The binding site on this DUF1292 domain-containing protein from Paenibacillus posed a problem of mixed chemistry. Aromatic side chains lay among numerous acidic groups and a few basic ones, mostly on strands and loops, so a binder had to cover nonpolar surface while accommodating the charges beside it. Variants of a three-helix, 68-residue minibinder were each made from, and compared with, the best design so far, termed the incumbent. All structures and outcomes were computed, and none was measured experimentally.

Target sequence: MIAYGGTELKELRFERMEARIEPRDEQWIDVEVRFRLADGSVPPEGFEELSALLICTHDGEIFDIVPQDEGRDCEFRFTESEKQQLRSFYEREVRHRIG

Starting binder sequence: SAFEEIKALFREVADLYREYLGNPALAREIFDEFQEVLARVQQASDEEYIRELKEFIAWFKEQIRLNQ

Predicted starting complex, target first:
Amino acid sequence: MIAYGGTELKELRFERMEARIEPRDEQWIDVEVRFRLADGSVPPEGFEELSALLICTHDGEIFDIVPQDEGRDCEFRFTESEKQQLRSFYEREVRHRIG
Amino acid sequence: SAFEEIKALFREVADLYREYLGNPALAREIFDEFQEVLARVQQASDEEYIRELKEFIAWFKEQIRLNQ
Repeated sequence: MIAYGGTELKELRFERMEARIEPRDEQWIDVEVRFRLADGSVPPEGFEELSALLICTHDGEIFDIVPQDEGRDCEFRFTESEKQQLRSFYEREVRHRIG
Repeated sequence: SAFEEIKALFREVADLYREYLGNPALAREIFDEFQEVLARVQQASDEEYIRELKEFIAWFKEQIRLNQ
């Protein structure tokens, strides 16, 4: 994760990812991904419950992947490696459920 | 802040996509270009990230104008 307005970069590894699909409107579907952090991975200081929001189109393309803390915006972004972990899970386990 | 500015820029991109739902081929091309921009800025400074998003939005608005 990369902090806005700071220099902190921590690479996280995710495991046991689970998704909840929640359509927003005619354009967007929210995919909330919850997970455990793999060995040696810890969230930035002050996080209570890190999760990922995948903002998707109705044809299943991912527009953006953002971190959340307790389901709210936070001042971080994912690294490309973290995004790729979430994309791989999405393509494997979630995309076929969007329809 | 950089966070609030980037969030506002993402909202602007999402709103522009809504305007272009009726042209699937163009919408797909713009979507793909946006994903390439995001990959390019993954470890960029906040200022470079903001600059790249603003340049993408300017380019997107020009595509809208050219296809009206």

The first mutation, Gln42Ser, replaced a glutamine at the end of binder helix 2 that lay against target Glu80 and hydrogen-bonded to its backbone. The variant ranked higher and became the incumbent. Ser42 made a backbone hydrogen bond to target Arg77, and binder Gln43 reached target Ile2 and Thr79, although binder Ala14 lost contact with target Trp28. The shorter side chain may have let the adjoining loop settle closer.

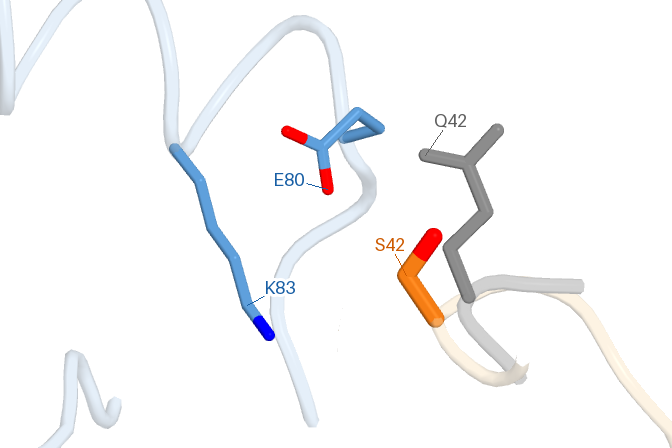
Gln42Ser beside target Glu80 and Lys83, with the old side chain gray, the new one orange and target residues blue, as in all close-ups. Dashes in these pictures mark polar contacts in a single prediction; the text counts only contacts that most of the models share.

In helix 3, Tyr49Asp removed a ring that rested against target Arg77. This variant was predicted to bind far more weakly. No reliable pose emerged, but the result suggested that a short carboxylate could not replace a broad aromatic surface against the arginine, despite its complementary charge.

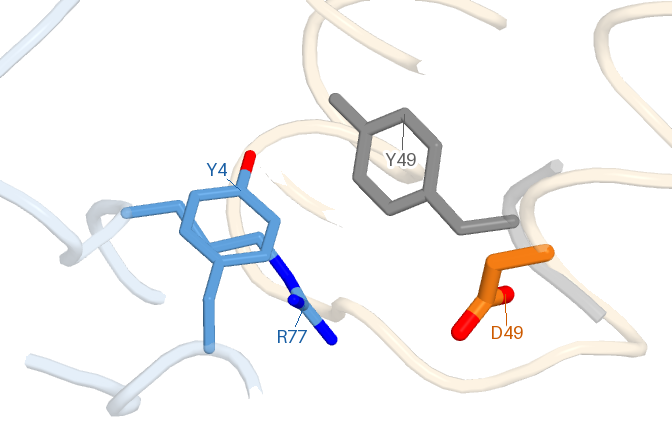
Tyr49Asp laid onto the earlier design's pose, with target Tyr4 and Arg77.

Ala14Leu enlarged a helix 1 residue that touched target Phe63. The modelled interaction got weaker. Leu14 reached both Trp28 and Phe63 of the target, but binder Gln35 lost a hydrogen bond to the backbone of target Ile62, and binder Gln43 left target Thr79. Fitting leucine here may have shifted the binder at the expense of distant contacts.

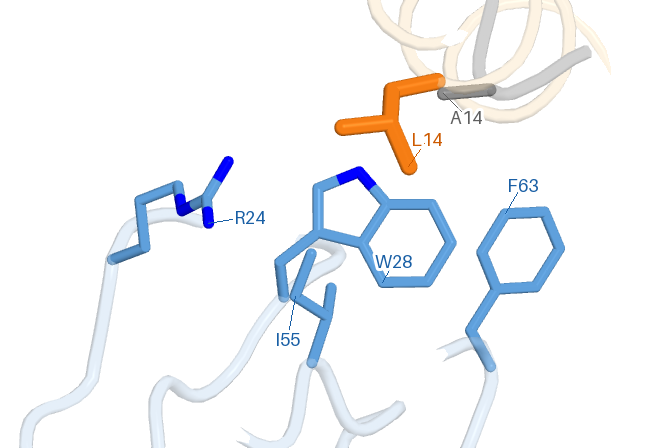
Ala14Leu among target Arg24, Trp28, Ile55 and Phe63.

Near the start of helix 1, Phe3Arg put a charge in place of a ring that contacted target Tyr4, Cys74 and Glu75. The variant ranked far lower and could not be placed on the target with confidence. Although acidic residues were nearby, this patch probably depended on nonpolar packing that arginine could not supply.

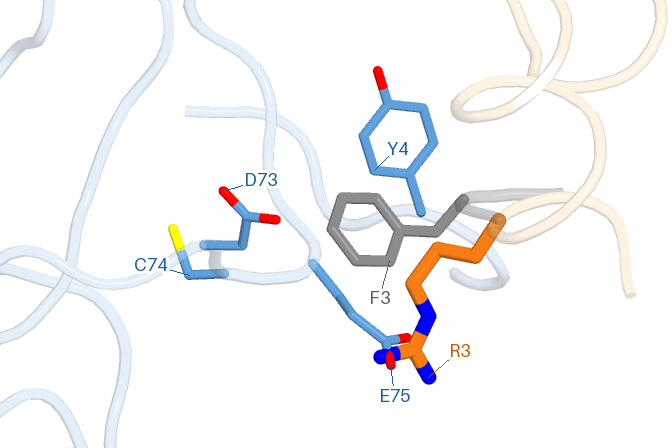
Phe3Arg superimposed on the earlier design's pose, with target Tyr4, Asp73, Cys74 and Glu75.

Asp46Ile altered a helix 3 residue that lay against target Tyr4, hydrogen-bonded to the backbone of target Gly5 and formed a salt bridge with target Arg77. The mutation was expected to reduce affinity greatly. The resulting pose was uncertain, but isoleucine's side chain could make neither polar interaction, which was the likely cause.

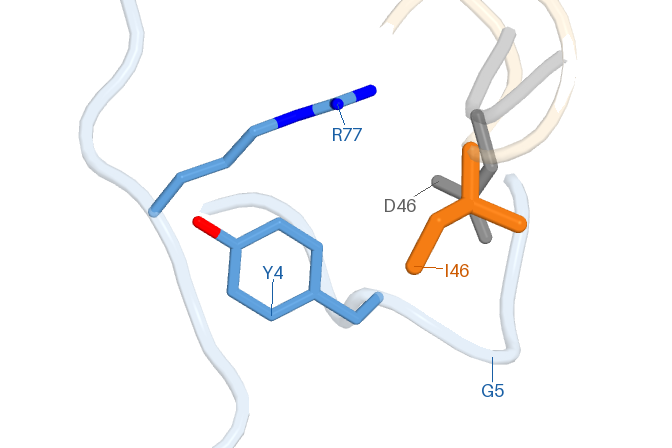
Asp46Ile with target Tyr4, Gly5 and Arg77.

With Phe3Met, a flexible nonpolar chain replaced the ring that met target Tyr4, Cys74 and Glu75. Predicted binding was weaker, though the penalty was smaller than with arginine. Met3 kept those partners, while binder Tyr17 and Leu21 lost contact with target Trp28 and Gln27, respectively. The flat, rigid shape of phenylalanine therefore seemed to matter in addition to its hydrophobicity.

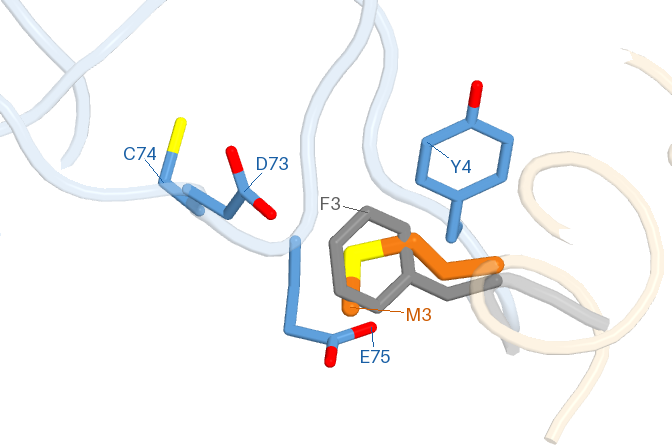
Phe3Met against target Tyr4, Asp73, Cys74 and Glu75.

In the loop after helix 2, Gln43Leu replaced a residue that touched target Ile2 and Thr79 and hydrogen-bonded to the backbone of target Glu80. The ranking was essentially unchanged, and Gln43 was retained. Leucine only grazed target Ile2, Leu9 and Arg77, while binder Ala14 regained target Trp28. Either the glutamine's contacts contributed little or this gain offset them.

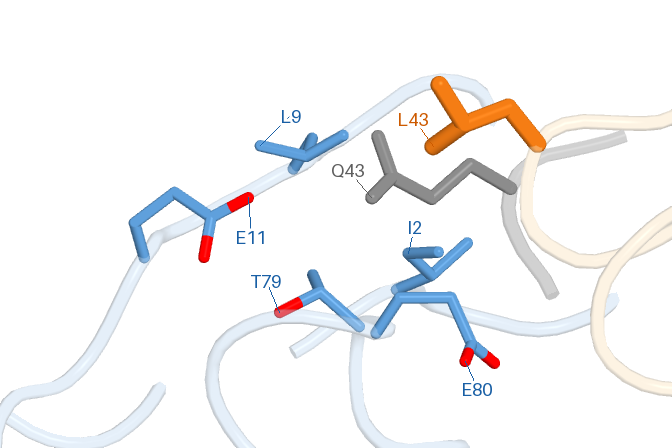
Gln43Leu near target Ile2, Leu9, Glu11, Thr79 and Glu80.

Phe3Arg/Ser42Glu changed both the ring lying on target Tyr4, Cys74 and Glu75 and the serine whose backbone bonded to target Arg77. The modelled interaction became much weaker, with no dependable binding geometry. Because Phe3Arg alone had carried a large penalty, it could account for the result, and the effect of Ser42Glu remained unresolved.

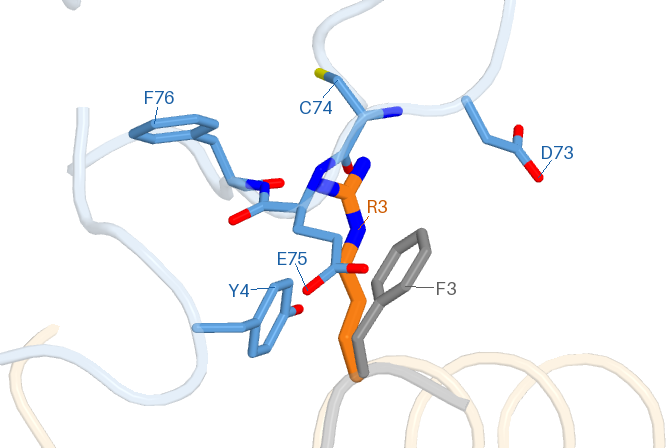
Phe3Arg from the double variant, laid onto the earlier design's pose, with target Tyr4, Asp73, Cys74, Glu75 and Phe76.

Phe10Lys exchanged a helix 1 ring that lay against target Asp64 for a basic side chain. Predicted to bind more tightly, this variant became the incumbent, with Ser42 carried along. Lys10 still lay along Asp64 and now formed a salt bridge with it, and binder Ala14 recovered its contact with target Trp28. Lysine probably suited the position because it offered the carboxylate a counter-charge without giving up the packing.

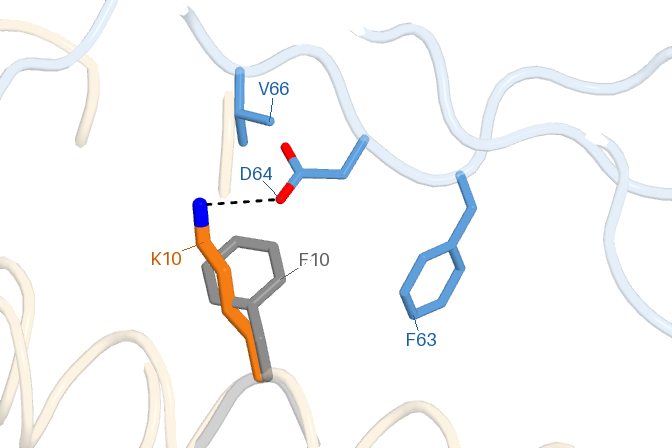
Phe10Lys with target Phe63, Asp64 and Val66.

Phe34Leu/Tyr49Glu replaced a helix 2 ring that contacted target Phe63 and the helix 3 ring on target Arg77. The pair ranked far below the incumbent. Leu34 still touched Phe63, and Glu49 formed a hydrogen bond to target Tyr4 and a salt bridge with Arg77. These polar bonds apparently did not compensate for the lost aromatic surface, although the cost could not be assigned to either mutation alone.

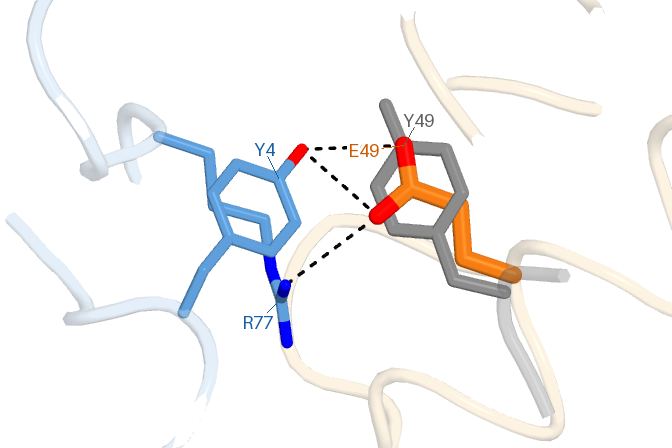
Tyr49Glu from the double variant, with target Tyr4 and Arg77.

Val13Ile added a carbon to a helix 1 side chain in contact with target Phe63. Predicted affinity stayed about the same, so valine remained. Ile13 met the same ring and found no new partner, suggesting that the extra bulk was tolerated but unused.

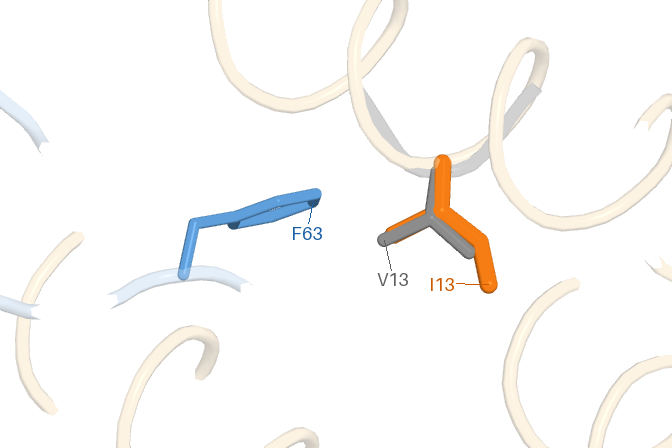
Val13Ile beside target Phe63.

Leu38Arg introduced a charge in helix 2, where leucine had only brushed target Phe63, Asp64, Glu80 and Lys83. A large reduction in affinity was predicted. Arg38 formed a salt bridge with Asp64 and a hydrogen bond to the Phe63 backbone, but it also came close to the positive charge of Lys83. That repulsion, perhaps with competition against binder Lys10 for Asp64, may have outweighed the new bonds.

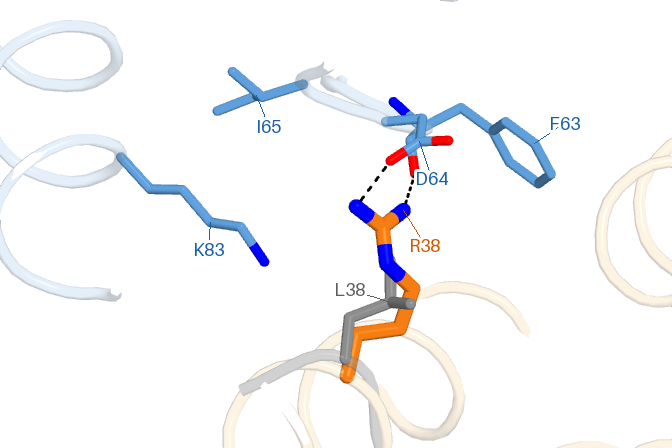
Leu38Arg among target Phe63, Asp64, Ile65 and Lys83.

Arg18Thr/Tyr20Ala shortened two side chains late in helix 1. Arg18 had formed a salt bridge with target Asp25 and had both touched and hydrogen-bonded to target Gln27, whereas Tyr20 had no persistent target contact. The variant ranked higher, and both mutations joined the incumbent. Thr18 only skimmed target Gln27 and Trp28, and Ala20 stayed off the interface. Binder Tyr17 gained contact with target Thr57, while binder Gln43 lost its contacts with target Thr79 and Glu80. These changes did not clearly explain the improvement, and neither mutation was tested separately.

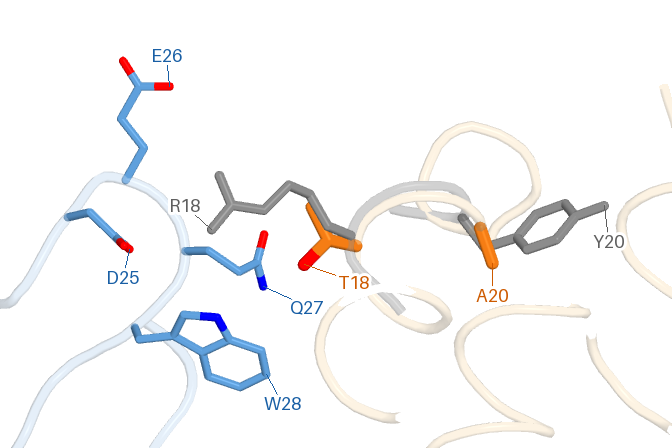
Arg18Thr/Tyr20Ala with target Asp25, Glu26, Gln27 and Trp28.

Thr18Ala further trimmed the residue at the fringe of target Gln27 and Trp28. It left the modelled interaction about as strong as before, and Thr18 stayed. Ala18 rested against Gln27, and the similar outcome implied that threonine's hydroxyl was not needed.

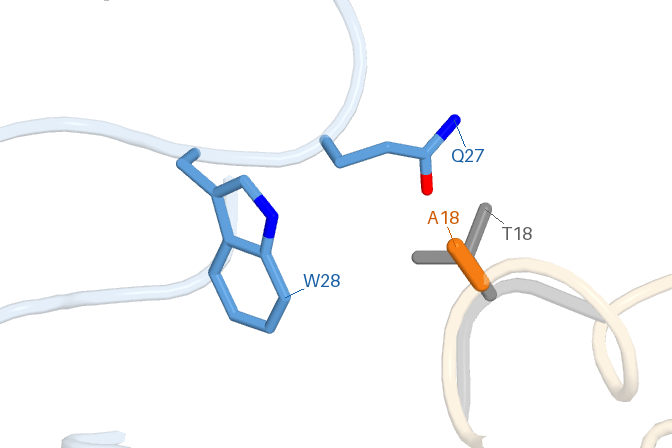
Thr18Ala next to target Gln27 and Trp28.

In helix 2, Arg28Lys swapped the basic residue that paired with target Glu61. The variant ranked level with the incumbent and was not adopted. Lys28 made no lasting contact with the target, so the original salt bridge probably contributed little, as is common for solvent-exposed ion pairs.

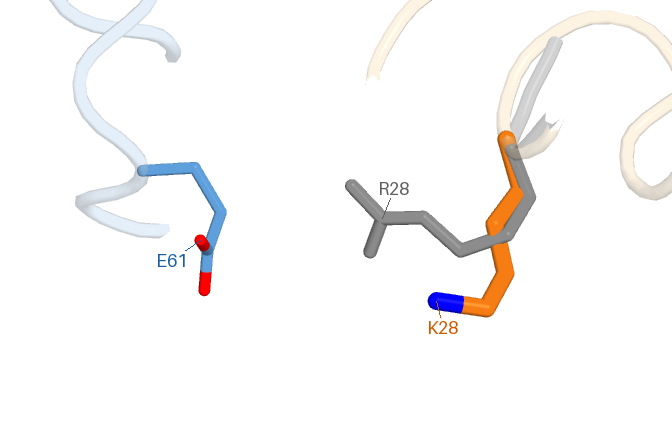
Arg28Lys with target Glu61.

Lys7Arg/Tyr49Glu altered a helix 1 lysine salt-bridged to target Asp73, together with the tyrosine on target Arg77. Binding was predicted to be much weaker. Arg7 preserved the salt bridge, but Glu49 found no stable partner, and binder Lys10 and Val13 lost their packing against target Asp64 and Phe63, respectively. Removal of Tyr49 was the likelier cause, given the other variants that lacked it, although Lys7Arg was not examined alone.

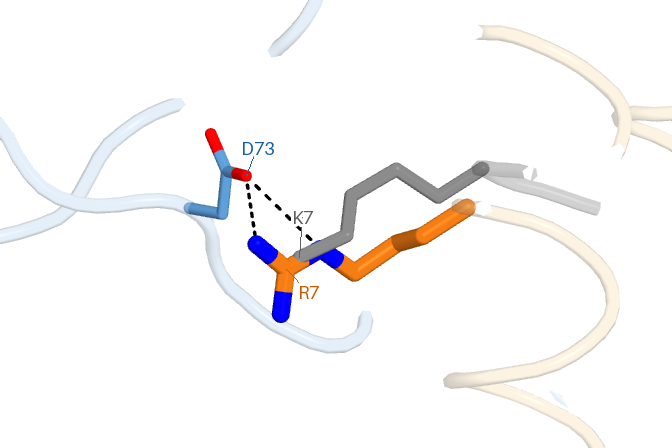
Lys7Arg from the double variant, with target Asp73.

Ala39Val enlarged a helix 2 residue in marginal contact with target Glu80. No appreciable change in affinity was expected, and the incumbent stood. Val39 made fuller contact with Glu80 and binder Tyr49 reached target Tyr4, but binder Ser42 lost a hydrogen bond to Glu80 and binder Gln43 left target Ile2. The gains and losses may have cancelled.

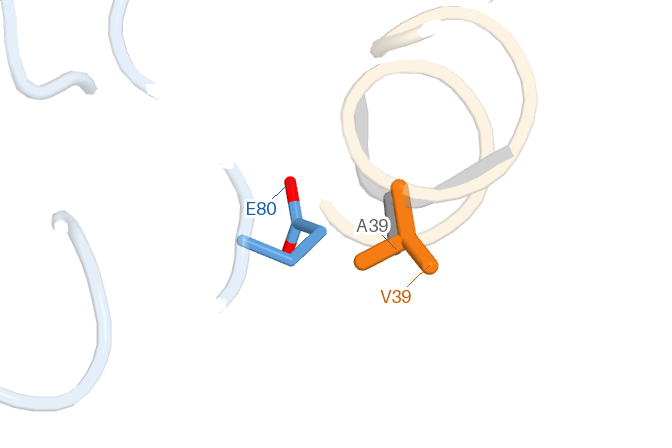
Ala39Val beside target Glu80.

Ala14Val placed a branched side chain where alanine now touched target Trp28 and Phe63. The ranking hardly moved, and alanine was kept. Val14 contacted both rings and binder Leu21 reached target Gln27, while binder Lys10 and Tyr17 lost packing against target Asp64 and Thr57, respectively. Together with the leucine result, this suggested room for only a modest increase in size.

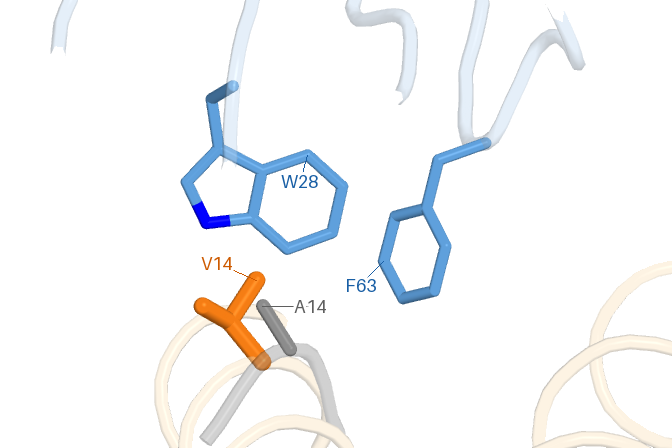
Ala14Val against target Trp28 and Phe63.

Phe34Pro replaced the ring in the middle of helix 2 that met target Phe63. The modelled interaction weakened sharply. Pro34 had no consistent target contact, binder Gln35 lost its hydrogen bond to the Phe63 backbone, and binder Ser42 separated from target Glu80. Proline lacks the amide hydrogen used in helical bonding, so it probably disturbed the helix as well as removing the aromatic contact.

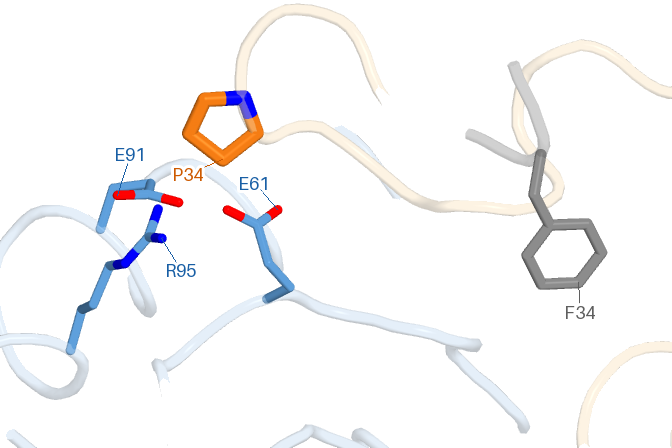
Phe34Pro with the old binder laid onto the new pose, showing target Glu61, Glu91 and Arg95.

The best design overall carried Phe10Lys/Arg18Thr/Tyr20Ala/Gln42Ser. It ranked far higher than the start, and its interface was predicted with confidence.

Final binder sequence: SAFEEIKALKREVADLYTEALGNPALAREIFDEFQEVLARVSQASDEEYIRELKEFIAWFKEQIRLNQ

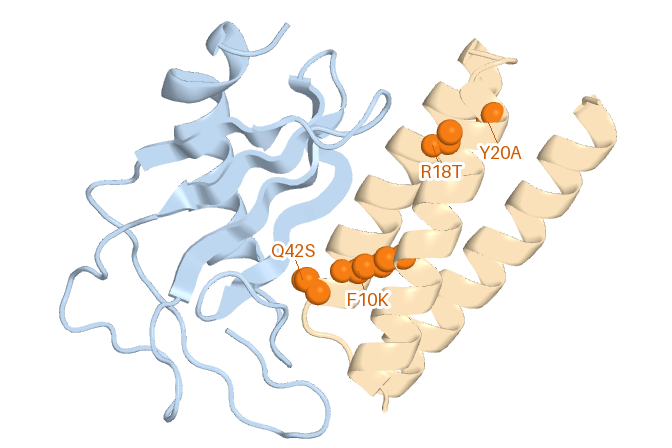
The whole final complex, with the target pale blue, the binder pale orange and side chains that differ from the start as orange spheres.

Taken together, the predictions favored a binder that held the target's loops with an aromatic ring at position 3, against target Tyr4, Cys74 and Glu75, and with Asp46 and Tyr49 around target Arg77. Target Phe63 was covered by binder Val13, Ala14, Phe31 and Phe34, with binder Gln35 bonding to its backbone. Lysine was preferred to phenylalanine at binder position 10, opposite target Asp64, and serine to glutamine at position 42. Smaller residues at binder positions 18 and 20 were favored as a pair, while the substitutions tried at 13, 28, 39 and 43 made little difference.

The predictions argued against replacing the ring at binder position 3, placing an acid at 49 or a hydrophobe at 46, enlarging 14 to leucine, introducing proline at 34, or putting arginine at 38 near target Lys83. A new salt bridge was not sufficient in itself. Added charge was favored where it preserved packing and met an opposite charge, and disfavored where it replaced an anchoring ring or approached a like charge.